# Fitting a minibinder to RusA

The binder covers a face of RusA made of β-strands, with loops and short helical stretches around the rim. RusA is a prophage-encoded bacterial endonuclease that resolves Holliday junctions, and the binder is a 64-residue pair of helices. All structures and effects on binding here come from computer prediction, not measurement.

Target sequence: MTCLERTEVKLGASSSLAAVINFVVDGQPVAKGRPRFARVGKGVKAYTPAKTATYEQQVSWAAKASMCGASPLAGPVELHVLLYMQIPASYSKVKRARAISGDLRPTSKPDLDNVVKGIKDACNKIVWGDDSQVVRIVASKHYAARPFAAVDVKPVEGSL

Starting binder: QDERRRRDRRRRAFLRFRRRLHRAFRRFFRSNPNNGKIDPKDHAKFAEEMERLFEEFRRALRRQ

Folding the sequences together gives this model.
């Protein structure tokens, strides 16, 4: 019970208690795409799945942990993705402060939609049964001193 | 025995991290009801809170 949080979700003119799934993935968000051989750079020697895993695998592990053994959500869901990107080391102190405060937003690669696609694919069969259940996506890209992705999935009003 | 104690501490640290994470998410999304239109200051606060949670979690895992 404490592993899955249930919360009141506004569904049209009514409210109901439903499971809301959220998790974070530590580290720089990475776009779905063709990795270079840097992935053969032997994160294997670190011997932890997180060190050898693709970003999608890391997302899947975080998603699975957040489900706490529960079955995938049924019905329509809304996916909210917040990306907090690493601030370039080349930024001046002033520019870094603006990045931290949120006054400066990232406009470089990776593209927001490509990262979201990878996260969505990584949640398949874990958070939901089929990608078609995702009926709304809200996403944004920001800076942070420590990079991570925050993912929130909630049921949406609708007949099954 | 030492491995079991280490595993139990890690589990407790993870559960505490999860609980605090859920509370942070609820606070963040409750204060931003406009479905994805979120003030930059709120993002900065959320990111700062997440940084604190990650640090506390990592510290708990590094127990000597």
């Amino acid at each position: 019970m404490t592993c899955l949080e249930r919360t009141e979700v506004k569904l049209g003119a009514s409210s109901s208690l439903a499971a809301v799934i959220n998790f974070v993935v530590d580290g720089q968000p990475v776009a779905k795409g063709r990795p270079r051989f840097a992935r053969v750079g032997k994160g294997v020697k670190a011997y932890t799945p997180a060190k050898t895993a693709t970003y999608e695998q890391q997302v899947s592990w975080a998603a699975k942990a957040s489900m706490c053994g529960a079955s995938p959500l049924a019905g329509p869901v809304e996916l909210h993705v917040l990306l907090y990107m690493q601030i370039p080391a080349s930024y001046s102190k002033v520019k870094r402060a603006r990045a931290i405060s949120g006054d400066l937003r990232p406009t470089s690669k990776p593209d927001l939609d490509n990262v979201v696609k990878g996260i969505k694919d990584a949640c398949n069969k874990i958070v939901w049964g089929d990608d078609s259940q995702v009926v709304r996506i809200v996403a944004s890209k920001h800076y942070a001193a420590r990079p991570f992705a925050a993912v929130d999935v909630k049921p949406v009003e609708g007949s099954l | 025995q030492d491995e079991r104690r280490r595993r139990d501490r890690r589990r407790r640290a993870f559960l505490r991290f999860r609980r605090r994470l859920h509370r942070a998410f609820r606070r963040f999304f409750r204060s931003n009801p406009n479905n994805g239109k979120i003030d930059p200051k709120d993002h900065a606060k959320f990111a700062e809170e997440m940084e604190r949670l990650f640090e506390e979690f990592r510290r708990a895992l590094r127990r000597q």

Each trial mutates the parent, meaning the best binder so far, and a variant replaces it only by doing better.

## The helices and their connecting loop

Q: Does a variant with Arg18 to Glu, Arg26 to Tyr and Asn35 to Leu match, exceed or fall short of the parent's binding?

A: It is predicted to fall short. The parent's Arg18 hydrogen-bonds to the backbone of target Cys3 and Ser66, which glutamate is poorly suited to do. The variant has no reliable placement, so that explanation is tentative.

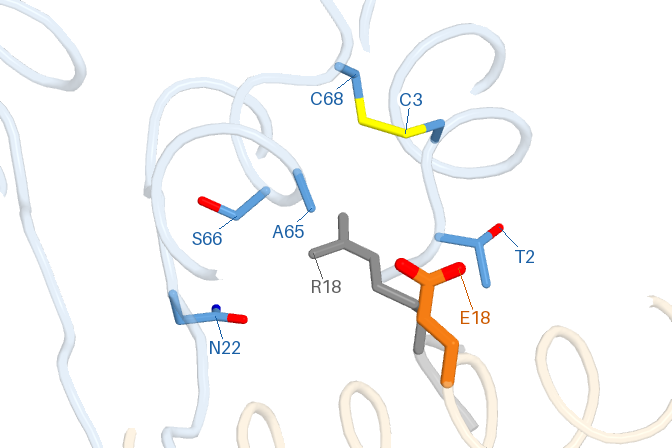
Arg18 to Glu near target Cys3 and Ser66, with the old side chain gray, the new orange and the target blue. The close-ups each come from a single predicted structure, whose polar contacts are dashed; the text counts only contacts that most of the models share.

Q: Does combining Phe25 to Met, Phe28 to Gly and Phe46 to Met outperform the parent?

A: No, predicted binding is far worse. The original rings cover target Val24, Leu82, Tyr84 and Ala150. Removing them together probably strips away too much nonpolar surface, though the variant's position is uncertain.

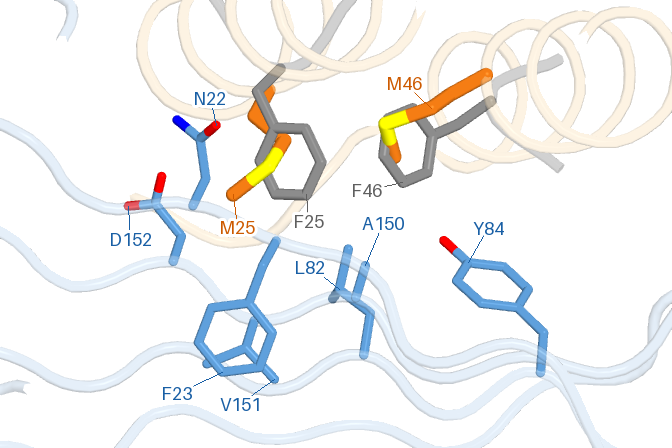
Phe25 to Met and Phe46 to Met, laid onto the parent's pose, near target Leu82, Tyr84 and Ala150.

Q: If built, would a variant with His22 to Leu, Ile38 to Thr, Pro40 to Gln and Arg58 to Lys beat the parent?

A: Probably not; it is expected to bind less well. Gln40 gains hydrogen bonds to target Arg105 and His142, but Leu22 cannot keep the one to target Asn22, and Lys58 loses the salt bridge to target Asp26.

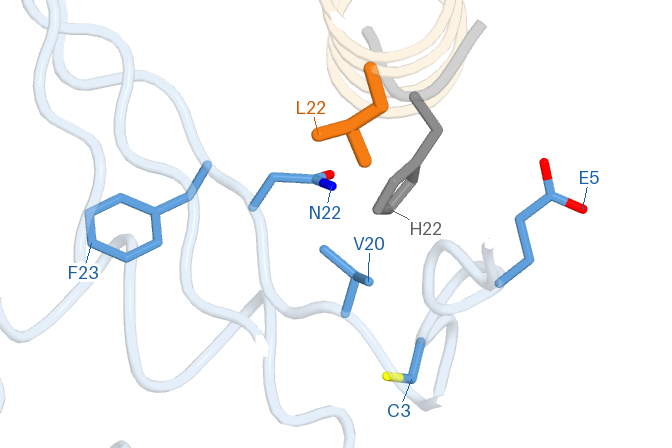
His22 to Leu near target Glu5 and Asn22.

Q: Do Phe29 to Trp and His43 to Trp make the binder less sticky?

A: Yes, the prediction is weaker binding. Trp29 keeps its partners and adds target Lys154. Trp43 reaches target Arg105 and Ser140 but gives up packing on Leu82 and a hydrogen bond to His142, so histidine may fit better.

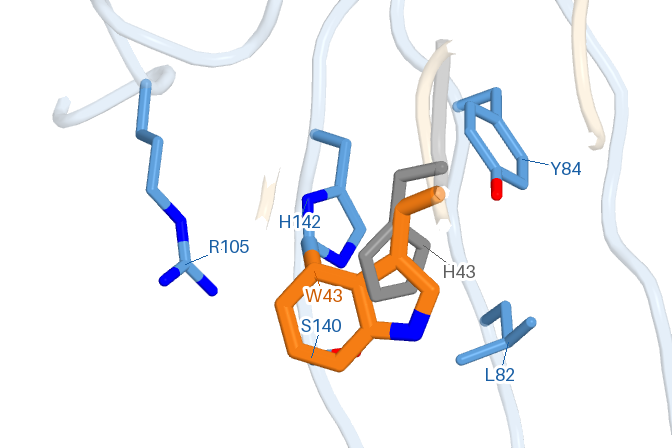
His43 to Trp near target Leu82, Tyr84 and His142.

Q: Where do Arg18 to His, Phe29 to Tyr and Ala47 to Val leave binding?

A: Far below the parent's, by prediction, with no dependable docking. Histidine lacks arginine's reach, and valine could crowd the spot where Ala47 meets target Tyr84 and Phe148. Neither effect is tested alone.

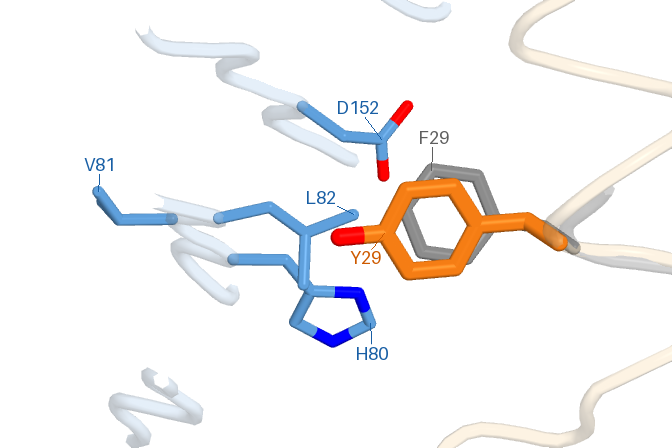
Phe29 to Tyr near target His80 and Asp152.

## Around target Val24 and Phe148

Q: Is it fair to say that Leu15 to Ser, Arg19 to Gln and Glu51 to Ile improve on the parent?

A: Yes, predicted binding improves, and all three carry forward. Binder positions 15 and 19 have no lasting target contact before or after. Ile51 adds target Ala145 to the existing packing on Arg146, suggesting that a nonpolar side chain suits this rim, although it is not tested alone.

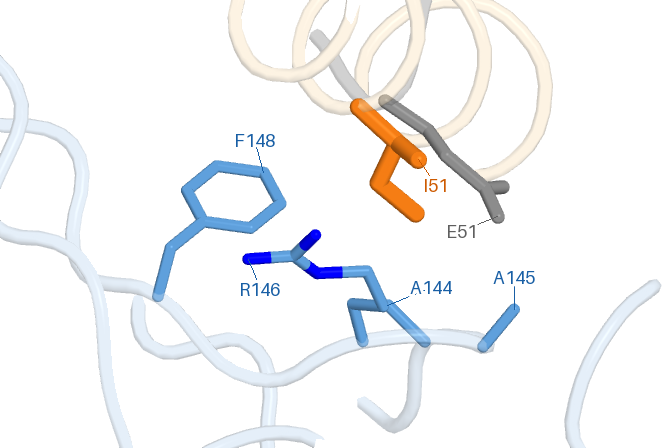
Glu51 to Ile near target Ala145 and Arg146.

Q: Would Phe17 to Val with Arg18 to Tyr beat this parent?

A: Probably not; modelled binding weakens. Val17 loses a faint contact with target Val24. Arg18 in this parent hydrogen-bonds to the backbone of target Asn22 and rests on Ser66, whereas tyrosine only grazes target Thr2 and Leu4.

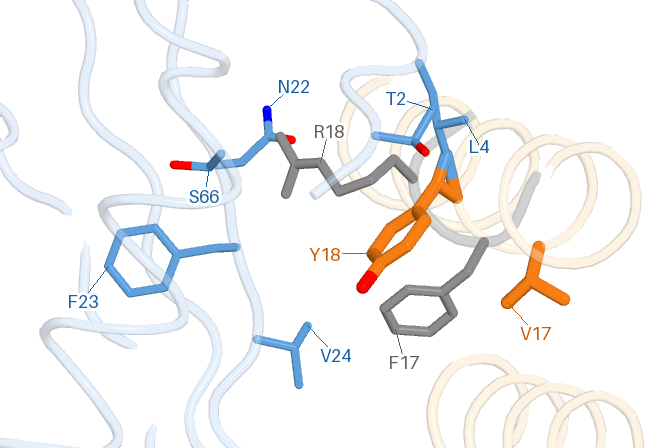
Arg18 to Tyr and Phe17 to Val near target Asn22, Val24 and Ser66.

Q: Is the binder less sticky with Arg18 to Asn, Ala24 to Val and Phe25 to Ala?

A: Yes, much less in the prediction, and it shifts position. Phe25 spans target Asn22, Val24 and Ala150 through Asp152, a patch that alanine's methyl group cannot cover. Asn18 also drops arginine's hydrogen bond, while binder position 24 stays off the target.

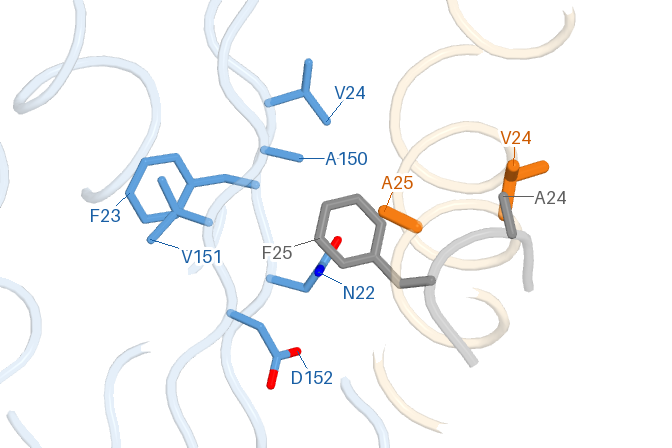
Phe25 to Ala and Ala24 to Val near target Asn22, Val24 and Ala150.

Q: Do Leu21 to Trp and Phe46 to Val retain, raise or lower binding?

A: They are predicted to lower it sharply, leaving no convincing pose. Tryptophan may be too bulky where Leu21 meets target Phe23 and Val24, and valine too short to replace Phe46 against target Leu82 and Tyr84.

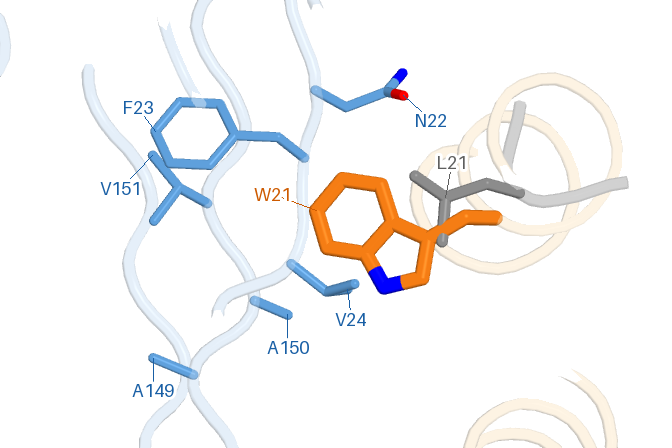
Leu21 to Trp, laid onto the parent's pose, near target Phe23 and Val24.

Q: Does Met50 to Ile with Phe54 to Leu outperform the parent?

A: It does in the prediction, and both enter the parent. Ile50 keeps target Phe148 and adds Val24, Leu54 retains only Val24, and the binder's Ile51 now reaches Phe148. Branched aliphatic side chains seem to fit this greasy patch well as a group.

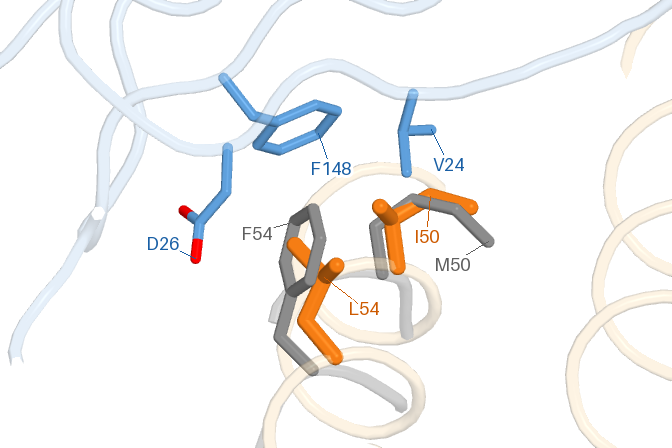
Met50 to Ile and Phe54 to Leu near target Val24, Asp26 and Phe148.

## The central strands and their edges

Q: Would a binder carrying Phe17 to Val, Leu21 to Phe and Pro40 to Ser beat the parent?

A: Probably not; weaker binding is expected. Phe21 keeps target Val24 but loses Phe23, and Ser40 leaves target Gly102. The binder shifts, gaining contacts through its loop while its first helix releases target Ala65 and Ser66.

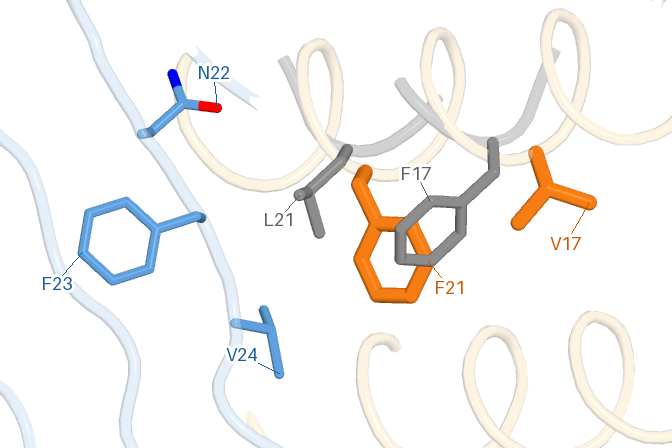
Leu21 to Phe and Phe17 to Val near target Phe23 and Val24.

Q: Do Phe25 to Ser, Phe29 to His, Asn35 to His and Pro40 to Leu reduce stickiness?

A: Yes, the computed drop is large. In a shifted pose, Ser25 and His29 hydrogen-bond to target Asp152, and His35 to target Ser140. These bonds apparently cannot replace Phe25's broad packing, perhaps because water competes for such polar groups.

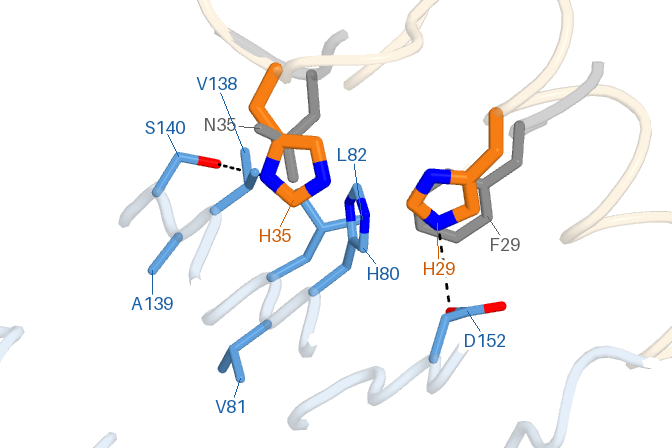
Asn35 to His and Phe29 to His near target His80, Ser140 and Asp152.

Q: How do His22 to Tyr, Phe25 to Tyr and His43 to Asn compare with the parent?

A: Predicted binding falls short. Tyr22 loses histidine's hydrogen bonds to target Cys3, Glu5 and Asn22. Tyr25 bonds to the target backbone but leaves Val24, while Asn43 keeps its hydrogen bonds but leaves target Leu82. Any of these losses could matter.

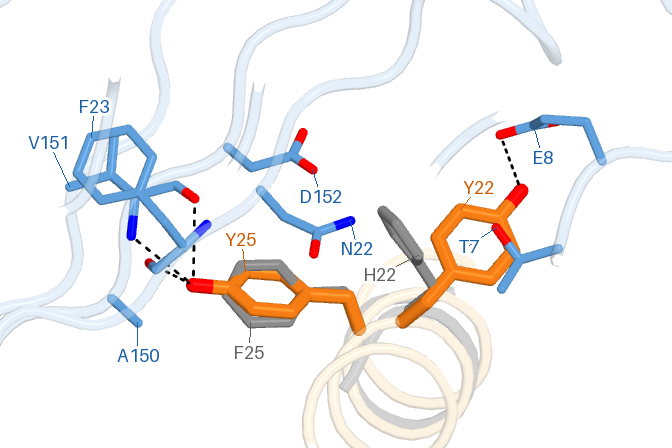
Phe25 to Tyr and His22 to Tyr near target Asn22, Phe23 and Val151.

Q: Is a variant with Leu21 to Asp, Phe25 to Met, Ile50 to Leu and Leu54 to Arg the better binder?

A: No, it is modelled as weaker, and the pose moves. Arg54 gains a salt bridge to target Asp26, but Asp21 puts a charge beside nonpolar target Val24. Leu50 loses Val24, and Met25 no longer reaches target Val151 or Asp152.

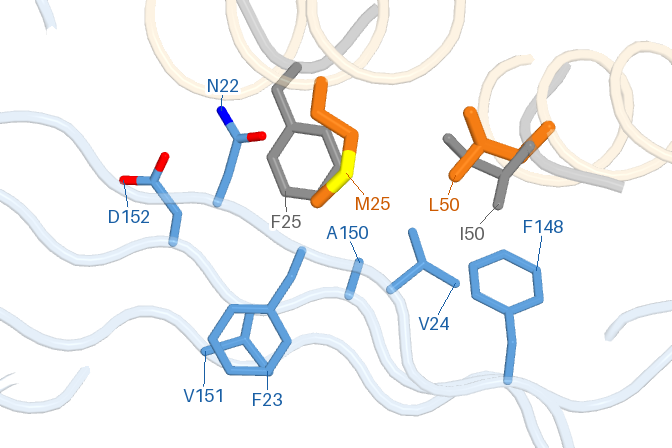
Phe25 to Met and Ile50 to Leu near target Val24, Phe148 and Ala150.

Q: Would Arg18 to Tyr, Phe25 to Val, Asn35 to Asp and Lys41 to Ala together beat the parent?

A: Probably not; predicted binding declines. The binder moves, Val25 keeps only target Asn22, and Tyr18 loses arginine's contacts. A new salt bridge from Asp35 to target Arg136 seems insufficient compensation.

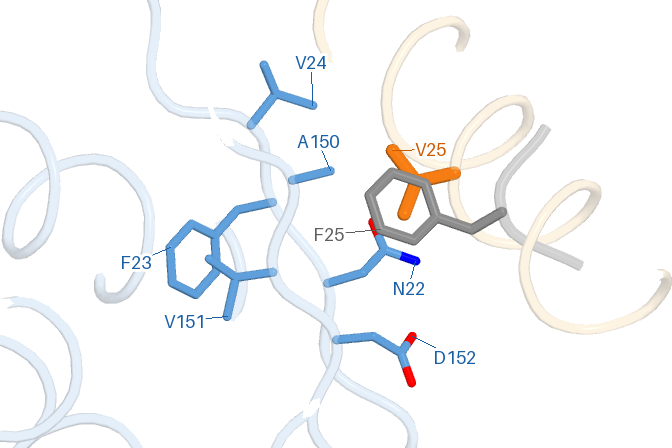
Phe25 to Val near target Asn22, Val24 and Ala150.

Q: With Arg18 to Thr and Phe25 to Tyr, does the binder become less sticky?

A: Yes, by prediction. Short Thr18 only brushes target Cys3, giving up Asn22 and Ser66. Tyr25 again gains a backbone hydrogen bond to target Val151 and loses Val24. The pairing leaves tyrosine's own effect unresolved.

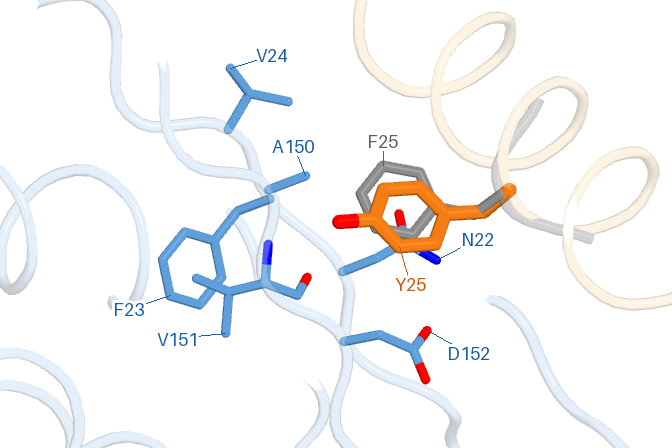
Phe25 to Tyr near target Val24 and Val151.

## The flanks of the interface

Q: Do Arg7 to Leu, Arg11 to Met, Leu21 to Thr and Arg26 to Thr match, exceed or fall short of the parent?

A: They exceed it in predicted binding, and all four are kept. Thr21 holds target Val24 but yields Phe23, which Phe25 picks up, and His22 gains a hydrogen bond to target Thr7. Thr26 loses a salt bridge to target Glu5, while Leu7 and Met11 make little or no contact. The contacts do not clearly explain the gain.

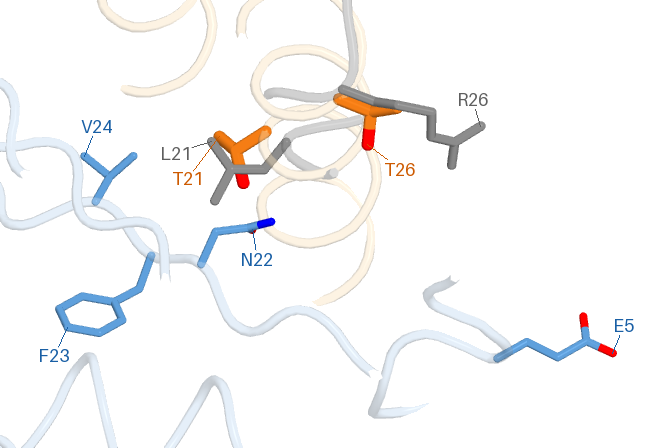
Leu21 to Thr and Arg26 to Thr near target Glu5, Phe23 and Val24.

Q: Do Phe17 to Ala, Phe46 to Leu and Arg58 to Ala outperform the parent?

A: No, predicted binding is far worse, and the binder docks differently. None of the new residues holds the target. Losing ring packing on target Val24, Leu82 and Tyr84 along with the Asp26 salt bridge probably removes too many anchors.

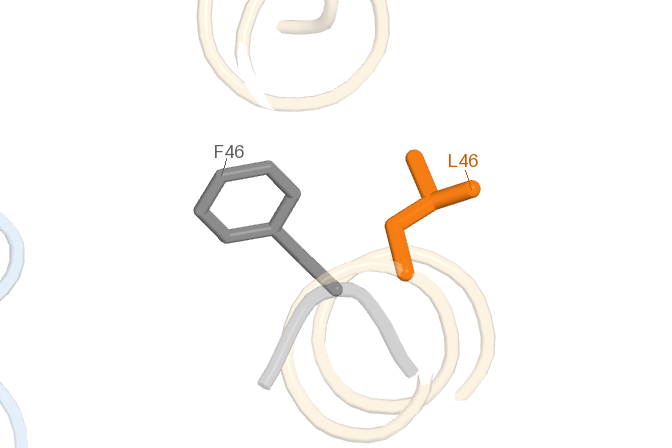
Phe46 to Leu, with the old binder laid onto the new pose and no target residue close enough to draw.

## What RusA wants from a binder

The best design combines Leu7, Met11, Ser15, Gln19, Thr21, Thr26, Ile50, Ile51 and Leu54. It is predicted to bind far better than the start, with a confidently modelled interface.

Final binder: QDERRRLDRRMRAFSRFRQRTHRAFTRFFRSNPNNGKIDPKDHAKFAEEIIRLLEEFRRALRRQ

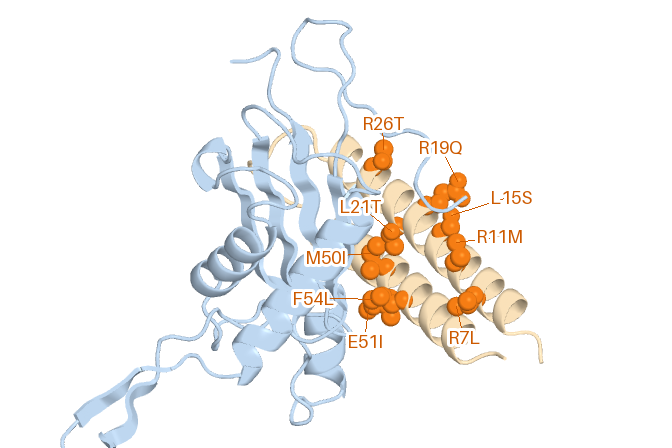
The final complex, with the target pale blue, the binder pale orange and the changed side chains as orange spheres.

The predictions favor an aromatic center: binder Phe25 across the strands at target Val24 and Ala150, with Phe28, Phe29 and Phe46 around target Leu82. Beside it, they favor aliphatic residues at binder positions 50, 51 and 54, covering target Val24 and Phe148, and a modest, uncharged residue at 21.

At the edges, they favor binder Arg18 reaching the target backbone, His22 and His43 combining hydrogen bonds with packing, and Arg58 paired with target Asp26.

They argue against shrinking the central rings, placing bulk or charge at binder position 21, and trading broad packing for scattered polar bonds. Because every trial combines mutations, these preferences for individual positions remain inferences.